# Shaping an antibody interface against an Alistipes demethylase

The target was a demethylase from Alistipes, or possibly one domain of it. Its binding site consisted of two helical stretches and nearby loops, and the binder was an antibody Fv of 231 residues.

Target sequence: MAQIVSNEKGFKVIHVETLDMWAIGSPAKCDYCTADMATPDGGYYIAVLNKIYCPQCYKRWLSEACRHPQDAPIEDRNYNTYRQIFYFK

Starting design: VH: EVQLVQSGAEVKKPGSSVKVSCKASGGTFSYLGFSWVRQAPGQGLEWMGGIYPFADTINYAQKFQGRVTITADESTSTAYMELSSLRSEDTAVYYCARLLLSPEYRFIWGQGTLVTVSS VL: NFMLTQPHSVSESPGKTVTISCTRSSGSIGKDPLYWYQQRPGSAPTTVIYRANKRPSGVPDRFSGSIDSSSNSASLTISGLKTEDEADYYCQSPDFSGFRLVFGGGTKLTVL

All structures and binding outcomes here were computed, with no experimental measurements behind them. Numbering runs sequentially along each chain, without an antibody numbering scheme. Binder residues are marked heavy or light, and unmarked residues belong to the target, whose site spanned T18 to I24 and T81 to F86 along with the loops. Each variant was built on and compared with the best design so far, called the template.

## The face around target W22 and A23

Variant 1 combined heavy L101F in CDR-H3 with light P33L in CDR-L1, and predicted affinity was about the same. The phenylalanine kept A23 but exchanged F86 for I85 and Y87, while the new leucine reached T18 as well as L19. Elsewhere, the backbone hydrogen bond from heavy G33 to A23 and the salt bridge from light R51 to E17 disappeared. Added packing may have offset these polar losses. The starting design remained the template.

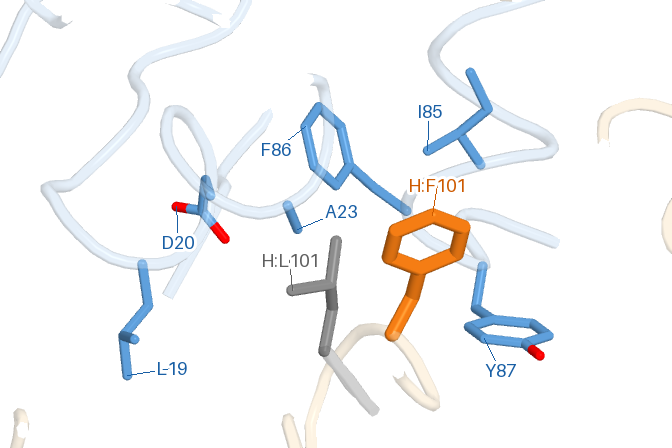
Heavy L101F near target A23, I85, F86 and Y87, with the old side chain in gray, the new one in orange and target residues in blue. Here and below, any dashes link polar atoms that lie close in one sampled model; some don't hold up in repeat predictions, and the text doesn't count them.

Variant 2, with light P94L and light F99Q in CDR-L3, was predicted to improve binding. Leucine lay against W22, as proline had. The phenylalanine had covered W22 and the G25 to P27 loop, which glutamine only grazed. Heavy L101 gained I85 and heavy S102 gained M1, although heavy Y52 lost W22. Leucine may have fitted the tryptophan ring better, and glutamine may have suited a loop offering polar backbone groups, but their effects could not be separated. Both changes entered the template.

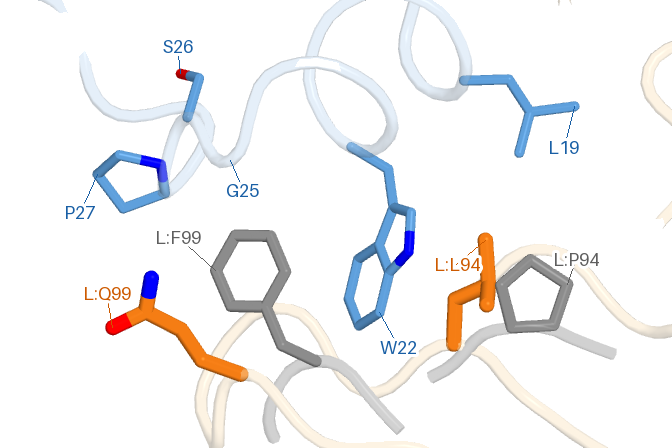
Light F99Q and light P94L with target L19, W22, G25, S26 and P27.

Variant 3 paired heavy P53L in CDR-H2 with light Q99R and came out behind in the prediction. Arginine rested more fully on W22 than glutamine had, while neither residue at heavy 53 held a steady contact. However, heavy G33 lost its hydrogen bond to A23, and heavy Y52 moved from I24 to W22. Removing a rigid proline may have disturbed its neighbours. The pair was dropped.

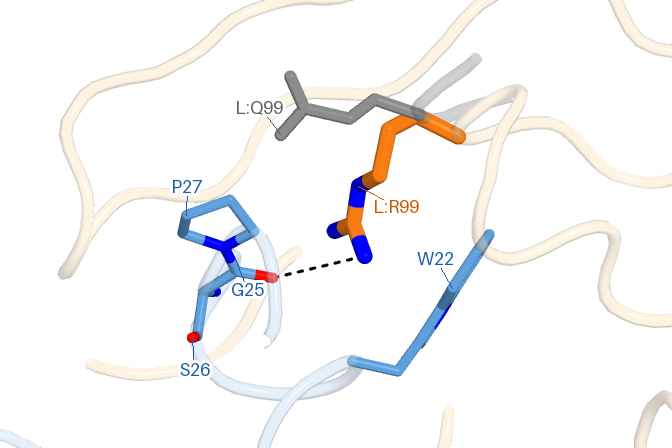
Light Q99R beside target W22, G25, S26 and P27.

## The flanking loops and the surface between the helices

Variant 4 introduced light K31N and light P33F in CDR-L1, leaving predicted binding essentially unchanged. Asparagine gave up the lysine's salt bridge to D36, and phenylalanine kept T18 but not L19. Meanwhile, light Q99 formed a hydrogen bond to the S26 backbone. The salt bridge either mattered little or was compensated for, and the template stayed as it was.

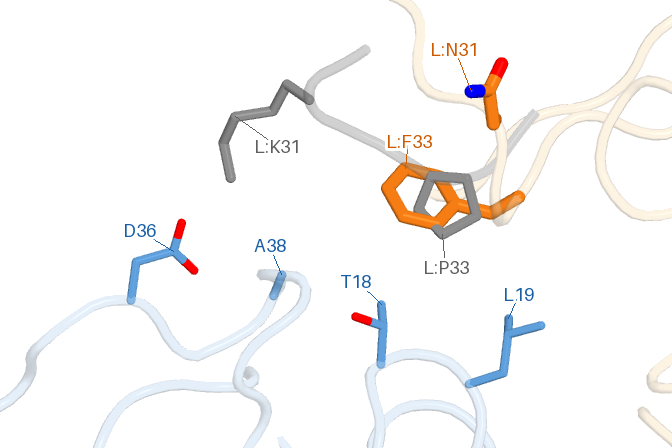
Light P33F and light K31N with target T18, L19, D36 and A38.

Variant 5 carried heavy F54D in CDR-H2 and light F96D in CDR-L3, and was expected to reduce affinity sharply. Heavy F54 had bridged the helices through I24, T81, Y82 and I85, whereas aspartate found no lasting partner. Light F96 had covered T18, W22, A28 and A38, whereas its replacement merely brushed W22. Short, charged side chains are costly to strip of water and probably could not replace rings on these largely nonpolar surfaces. Neither change was kept.

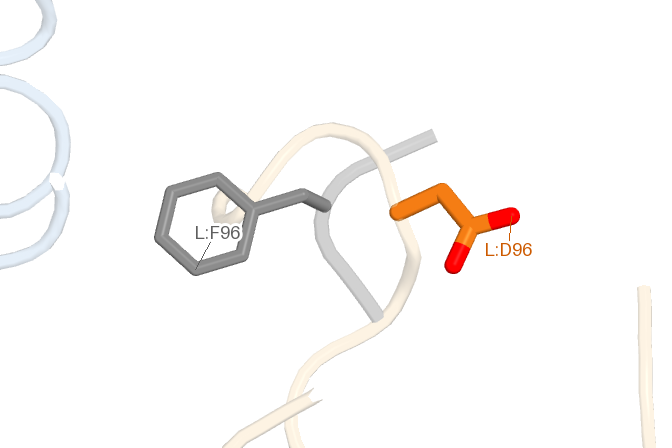
Light F96D, with the old binder laid onto the new pose and no target residue near enough to draw.

For variant 6, heavy F29Q in CDR-H1 and heavy A55Y in CDR-H2, the prediction was level with the template. Glutamine lost the phenylalanine's contacts with Q84 and I85. Tyrosine spread from I24 to P27 but lacked the alanine's backbone hydrogen bond to I24. Gains and losses plausibly cancelled, and the template was retained.

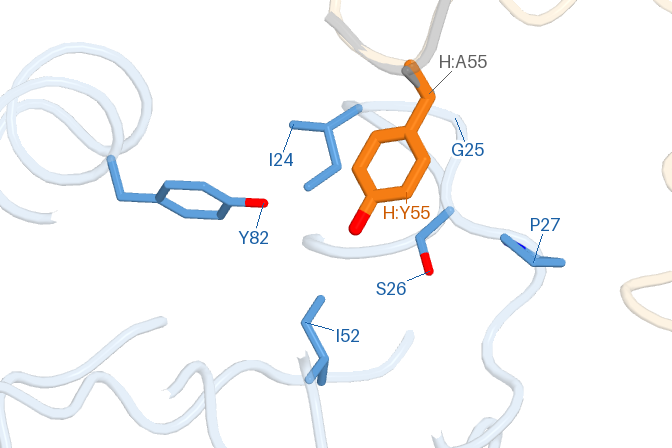
Heavy A55Y alongside target I24, G25, S26 and P27.

With heavy Y105V in CDR-H3 and light F96Q, variant 7 had lower predicted affinity. Valine still reached M1 and L19 but lost the tyrosine's packing and hydrogen bond with D20. Glutamine preserved the partners of light F96 and added a hydrogen bond to the S26 backbone. The cost may have come from releasing D20, from placing an amide on a nonpolar patch, or from both. The variant was set aside.

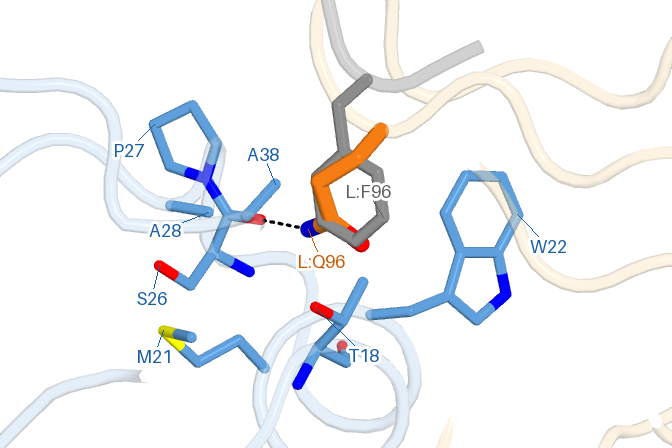
Light F96Q among target T18, W22, S26, A28 and A38.

Variant 8 made two CDR-H1 changes, heavy T28I and heavy L32I, with no appreciable effect on predicted binding. Heavy I28 reached Y87, where threonine had made no stable contact, and heavy I32 sat on A23 just as leucine had. The similarly sized replacement seemed tolerated, and the extra contact brought no evident benefit. Neither was carried forward.

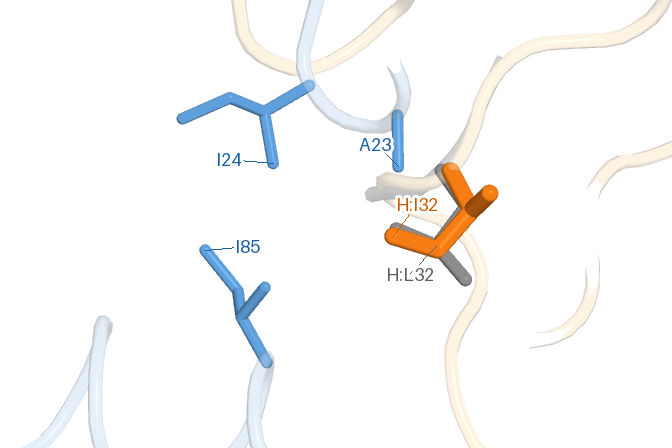
Heavy L32I with target A23, I24 and I85.

Variant 9, heavy F54W with light L94V, was predicted to impair binding. Tryptophan kept I24, T81 and Y82 and added a hydrogen bond to Y82, but it lost I85. Valine, like leucine, contacted W22. The larger ring may have fitted poorly between the helices, or the shorter valine may have covered W22 less well. The template stood.

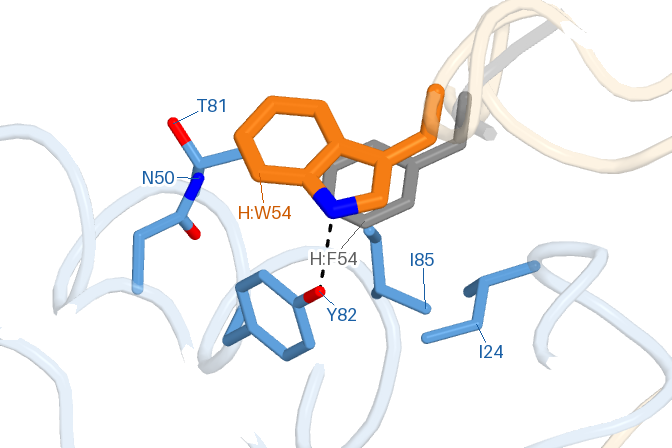
Heavy F54W with target I24, T81, Y82 and I85.

Variant 10, heavy F54L with heavy S102T in CDR-H3, came out ahead in the prediction. Leucine retained I24, Y82 and I85, giving up only T81. Threonine skimmed M1 and Y87, where serine had rested on M1, and neighbouring heavy P103 gained Y87. Together with the aspartate and tryptophan variants, this suggested that heavy 54 suited a medium-sized hydrophobic residue, though each comparison included a second change. This variant became the template.

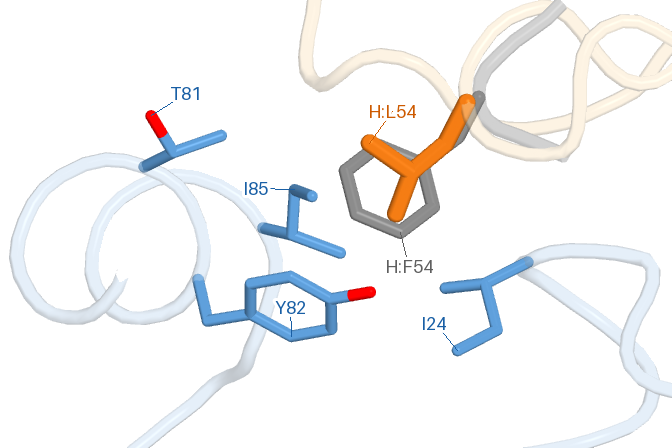
Heavy F54L with target I24, T81, Y82 and I85.

## The heavy-chain loops from target G25 to the chain ends

Variant 11 combined heavy Y52G in CDR-H2 with heavy F107S in CDR-H3, and predicted affinity was far lower. Tyrosine had lain over I24 and G25, but glycine made only a glancing contact with A23. Serine lost the phenylalanine's slight contact with W22. The binder shifted on the target, and heavy L54 left I24 and Y82. One or both rings probably helped to position the surrounding interface. The changes were discarded.

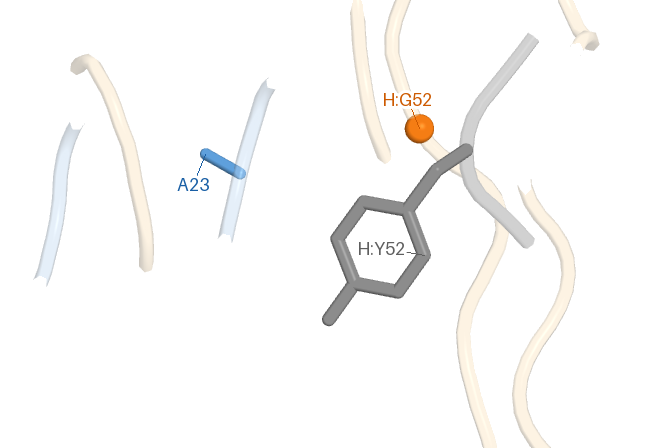
Heavy Y52G near target A23, with the old binder laid onto the new pose.

Heavy L32Y and heavy L101F, in variant 12, were predicted to impair binding severely. Tyrosine left A23 for I85 and Y87, bonding to the I85 backbone. Phenylalanine kept the leucine's partners, D20, A23, I85 and F86, while heavy L99 lost W22. The contacts alone did not explain so large a drop. Since heavy L101F had been tolerated in variant 1, the tyrosine or crowding between two enlarged side chains was a likelier cause. The template was unchanged.

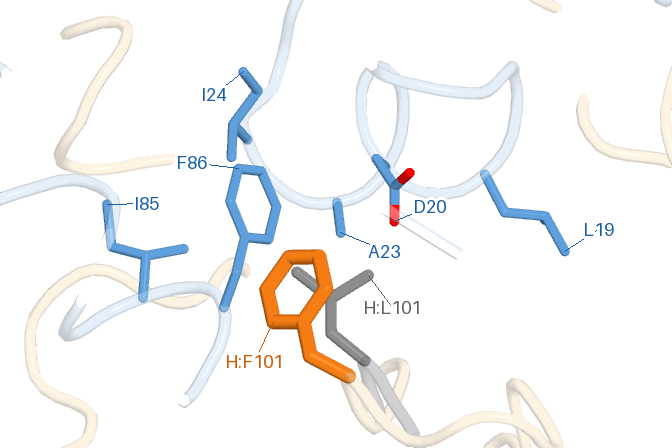
Heavy L101F among target D20, A23, I85 and F86.

Heavy P103Q in CDR-H3 and light D95L in CDR-L3, in variant 13, were expected to enhance affinity. Glutamine surrendered the proline's contacts with M1 and Y87. Where aspartate had scarcely met W22, light L95 made a backbone hydrogen bond with it. Light Q99 also bonded to the W22 backbone, heavy F107 settled against W22, and light F96 gained M21. The benefit may have come from better seating of the loops around W22, more than from direct leucine packing. Both changes joined the template.

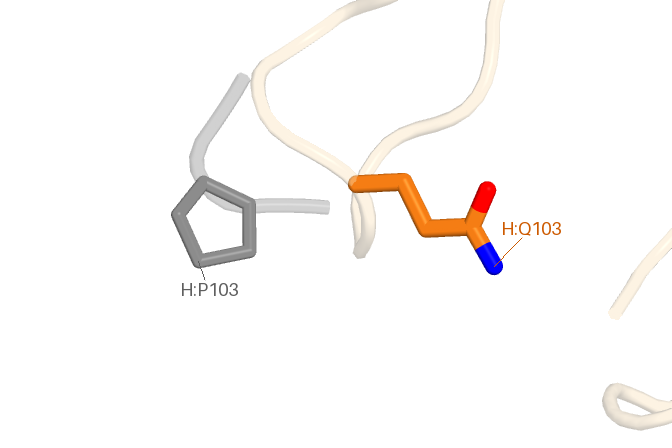
Heavy P103Q, with the old binder laid onto the new pose and no target residue near enough to draw.

Variant 14, carrying heavy L101R and light L95F, fell far behind in the prediction. Arginine left A23, formed a salt bridge with D20 and bonded to the backbones of A2 and F86. Phenylalanine lost the backbone hydrogen bond with W22, and light Q99 and heavy F107 also lost their hold there. The new polar contacts apparently could not repay the losses at W22 and A23. Neither change was adopted.

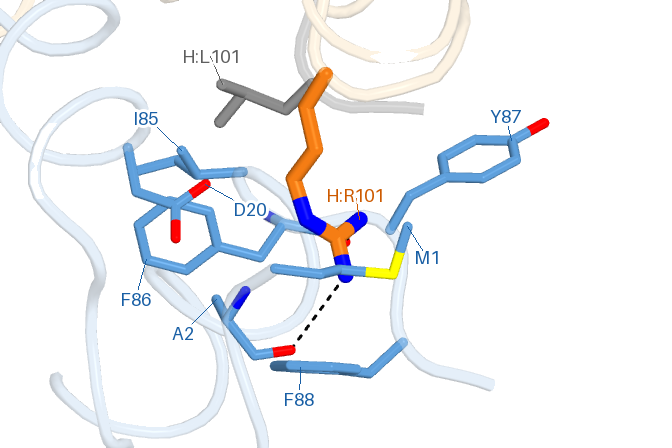
Heavy L101R with target M1, A2, D20 and F86.

Variant 15 brought together heavy Y52F and light K31N, and expected affinity stayed about level. Phenylalanine kept G25 and exchanged I24 for W22 and A23, suggesting that the ring could serve without its hydroxyl. Asparagine only grazed A38, and the D36 salt bridge again vanished without a net penalty. The template was kept.

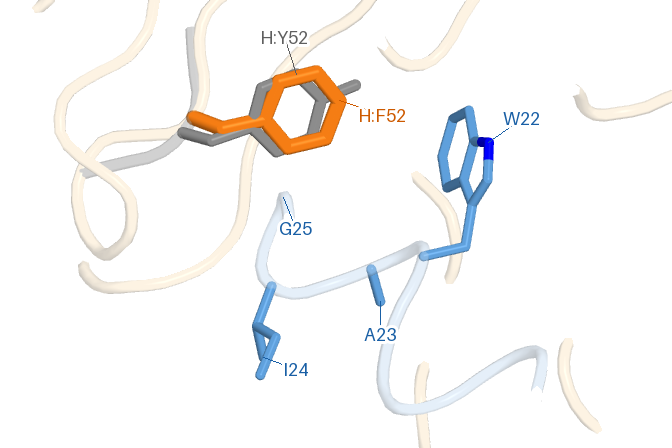
Heavy Y52F beside target W22, A23, I24 and G25.

In variant 16, heavy A55F and heavy L101K gave lower predicted affinity. Phenylalanine extended the alanine's G25 contact to I24 and S26. Lysine, like arginine, left A23 for M1 and bonded to the F86 backbone. Hydrogen bonds from heavy Y105 to M1 and from light Q99 to W22 were lost. As a ring at heavy 55 had been tolerated in variant 6, the charged lysine was the more likely cause. The pair was not retained.

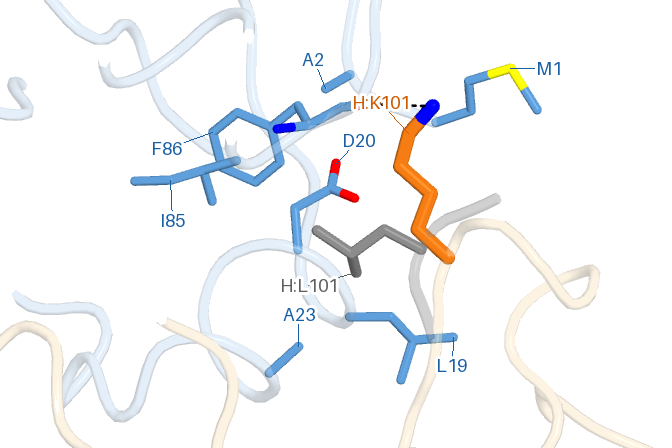
Heavy L101K with target M1, D20, A23 and F86.

## The whole interface

Variant 13 was the best design overall, with predicted binding far better than at the start and a confidently modelled interface. It carried heavy F54L, heavy S102T, heavy P103Q, light P94L, light D95L and light F99Q.

Final design: VH: EVQLVQSGAEVKKPGSSVKVSCKASGGTFSYLGFSWVRQAPGQGLEWMGGIYPLADTINYAQKFQGRVTITADESTSTAYMELSSLRSEDTAVYYCARLLLTQEYRFIWGQGTLVTVSS VL: NFMLTQPHSVSESPGKTVTISCTRSSGSIGKDPLYWYQQRPGSAPTTVIYRANKRPSGVPDRFSGSIDSSSNSASLTISGLKTEDEADYYCQSLLFSGQRLVFGGGTKLTVL

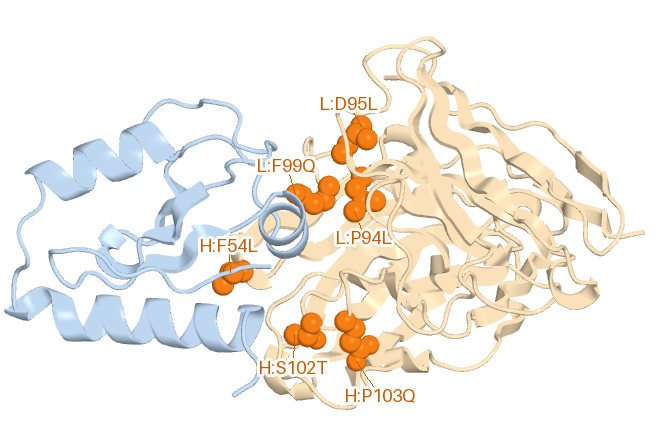
The whole final complex, with the target in pale blue, the binder in pale orange and side chains that differ from the start as orange spheres.

Because changes came in pairs, preferences at single positions remained inferences. The predictions favored a hydrophobic enclosure for target W22, built from light L94, light F96, light L101, heavy L99 and heavy F107, with hydrogen bonds from light L95 and light Q99. Between the helices they favored leucines: heavy L54 against I24, Y82 and I85, and heavy L32 and heavy L101 around A23. They also favored keeping a ring at heavy 52, proline at heavy 53 and tyrosine at heavy 105 to reach D20. Heavy 28, 29 and 55 and light 31 and 33 appeared more permissive.

The predictions argued against charge at heavy 54, heavy 101 or light 96, against enlarging heavy 32 and heavy 101 together, and against removing the rings at heavy 52 and heavy 107 together. New hydrogen bonds or salt bridges did not rescue predicted binding when the central nonpolar packing was lost.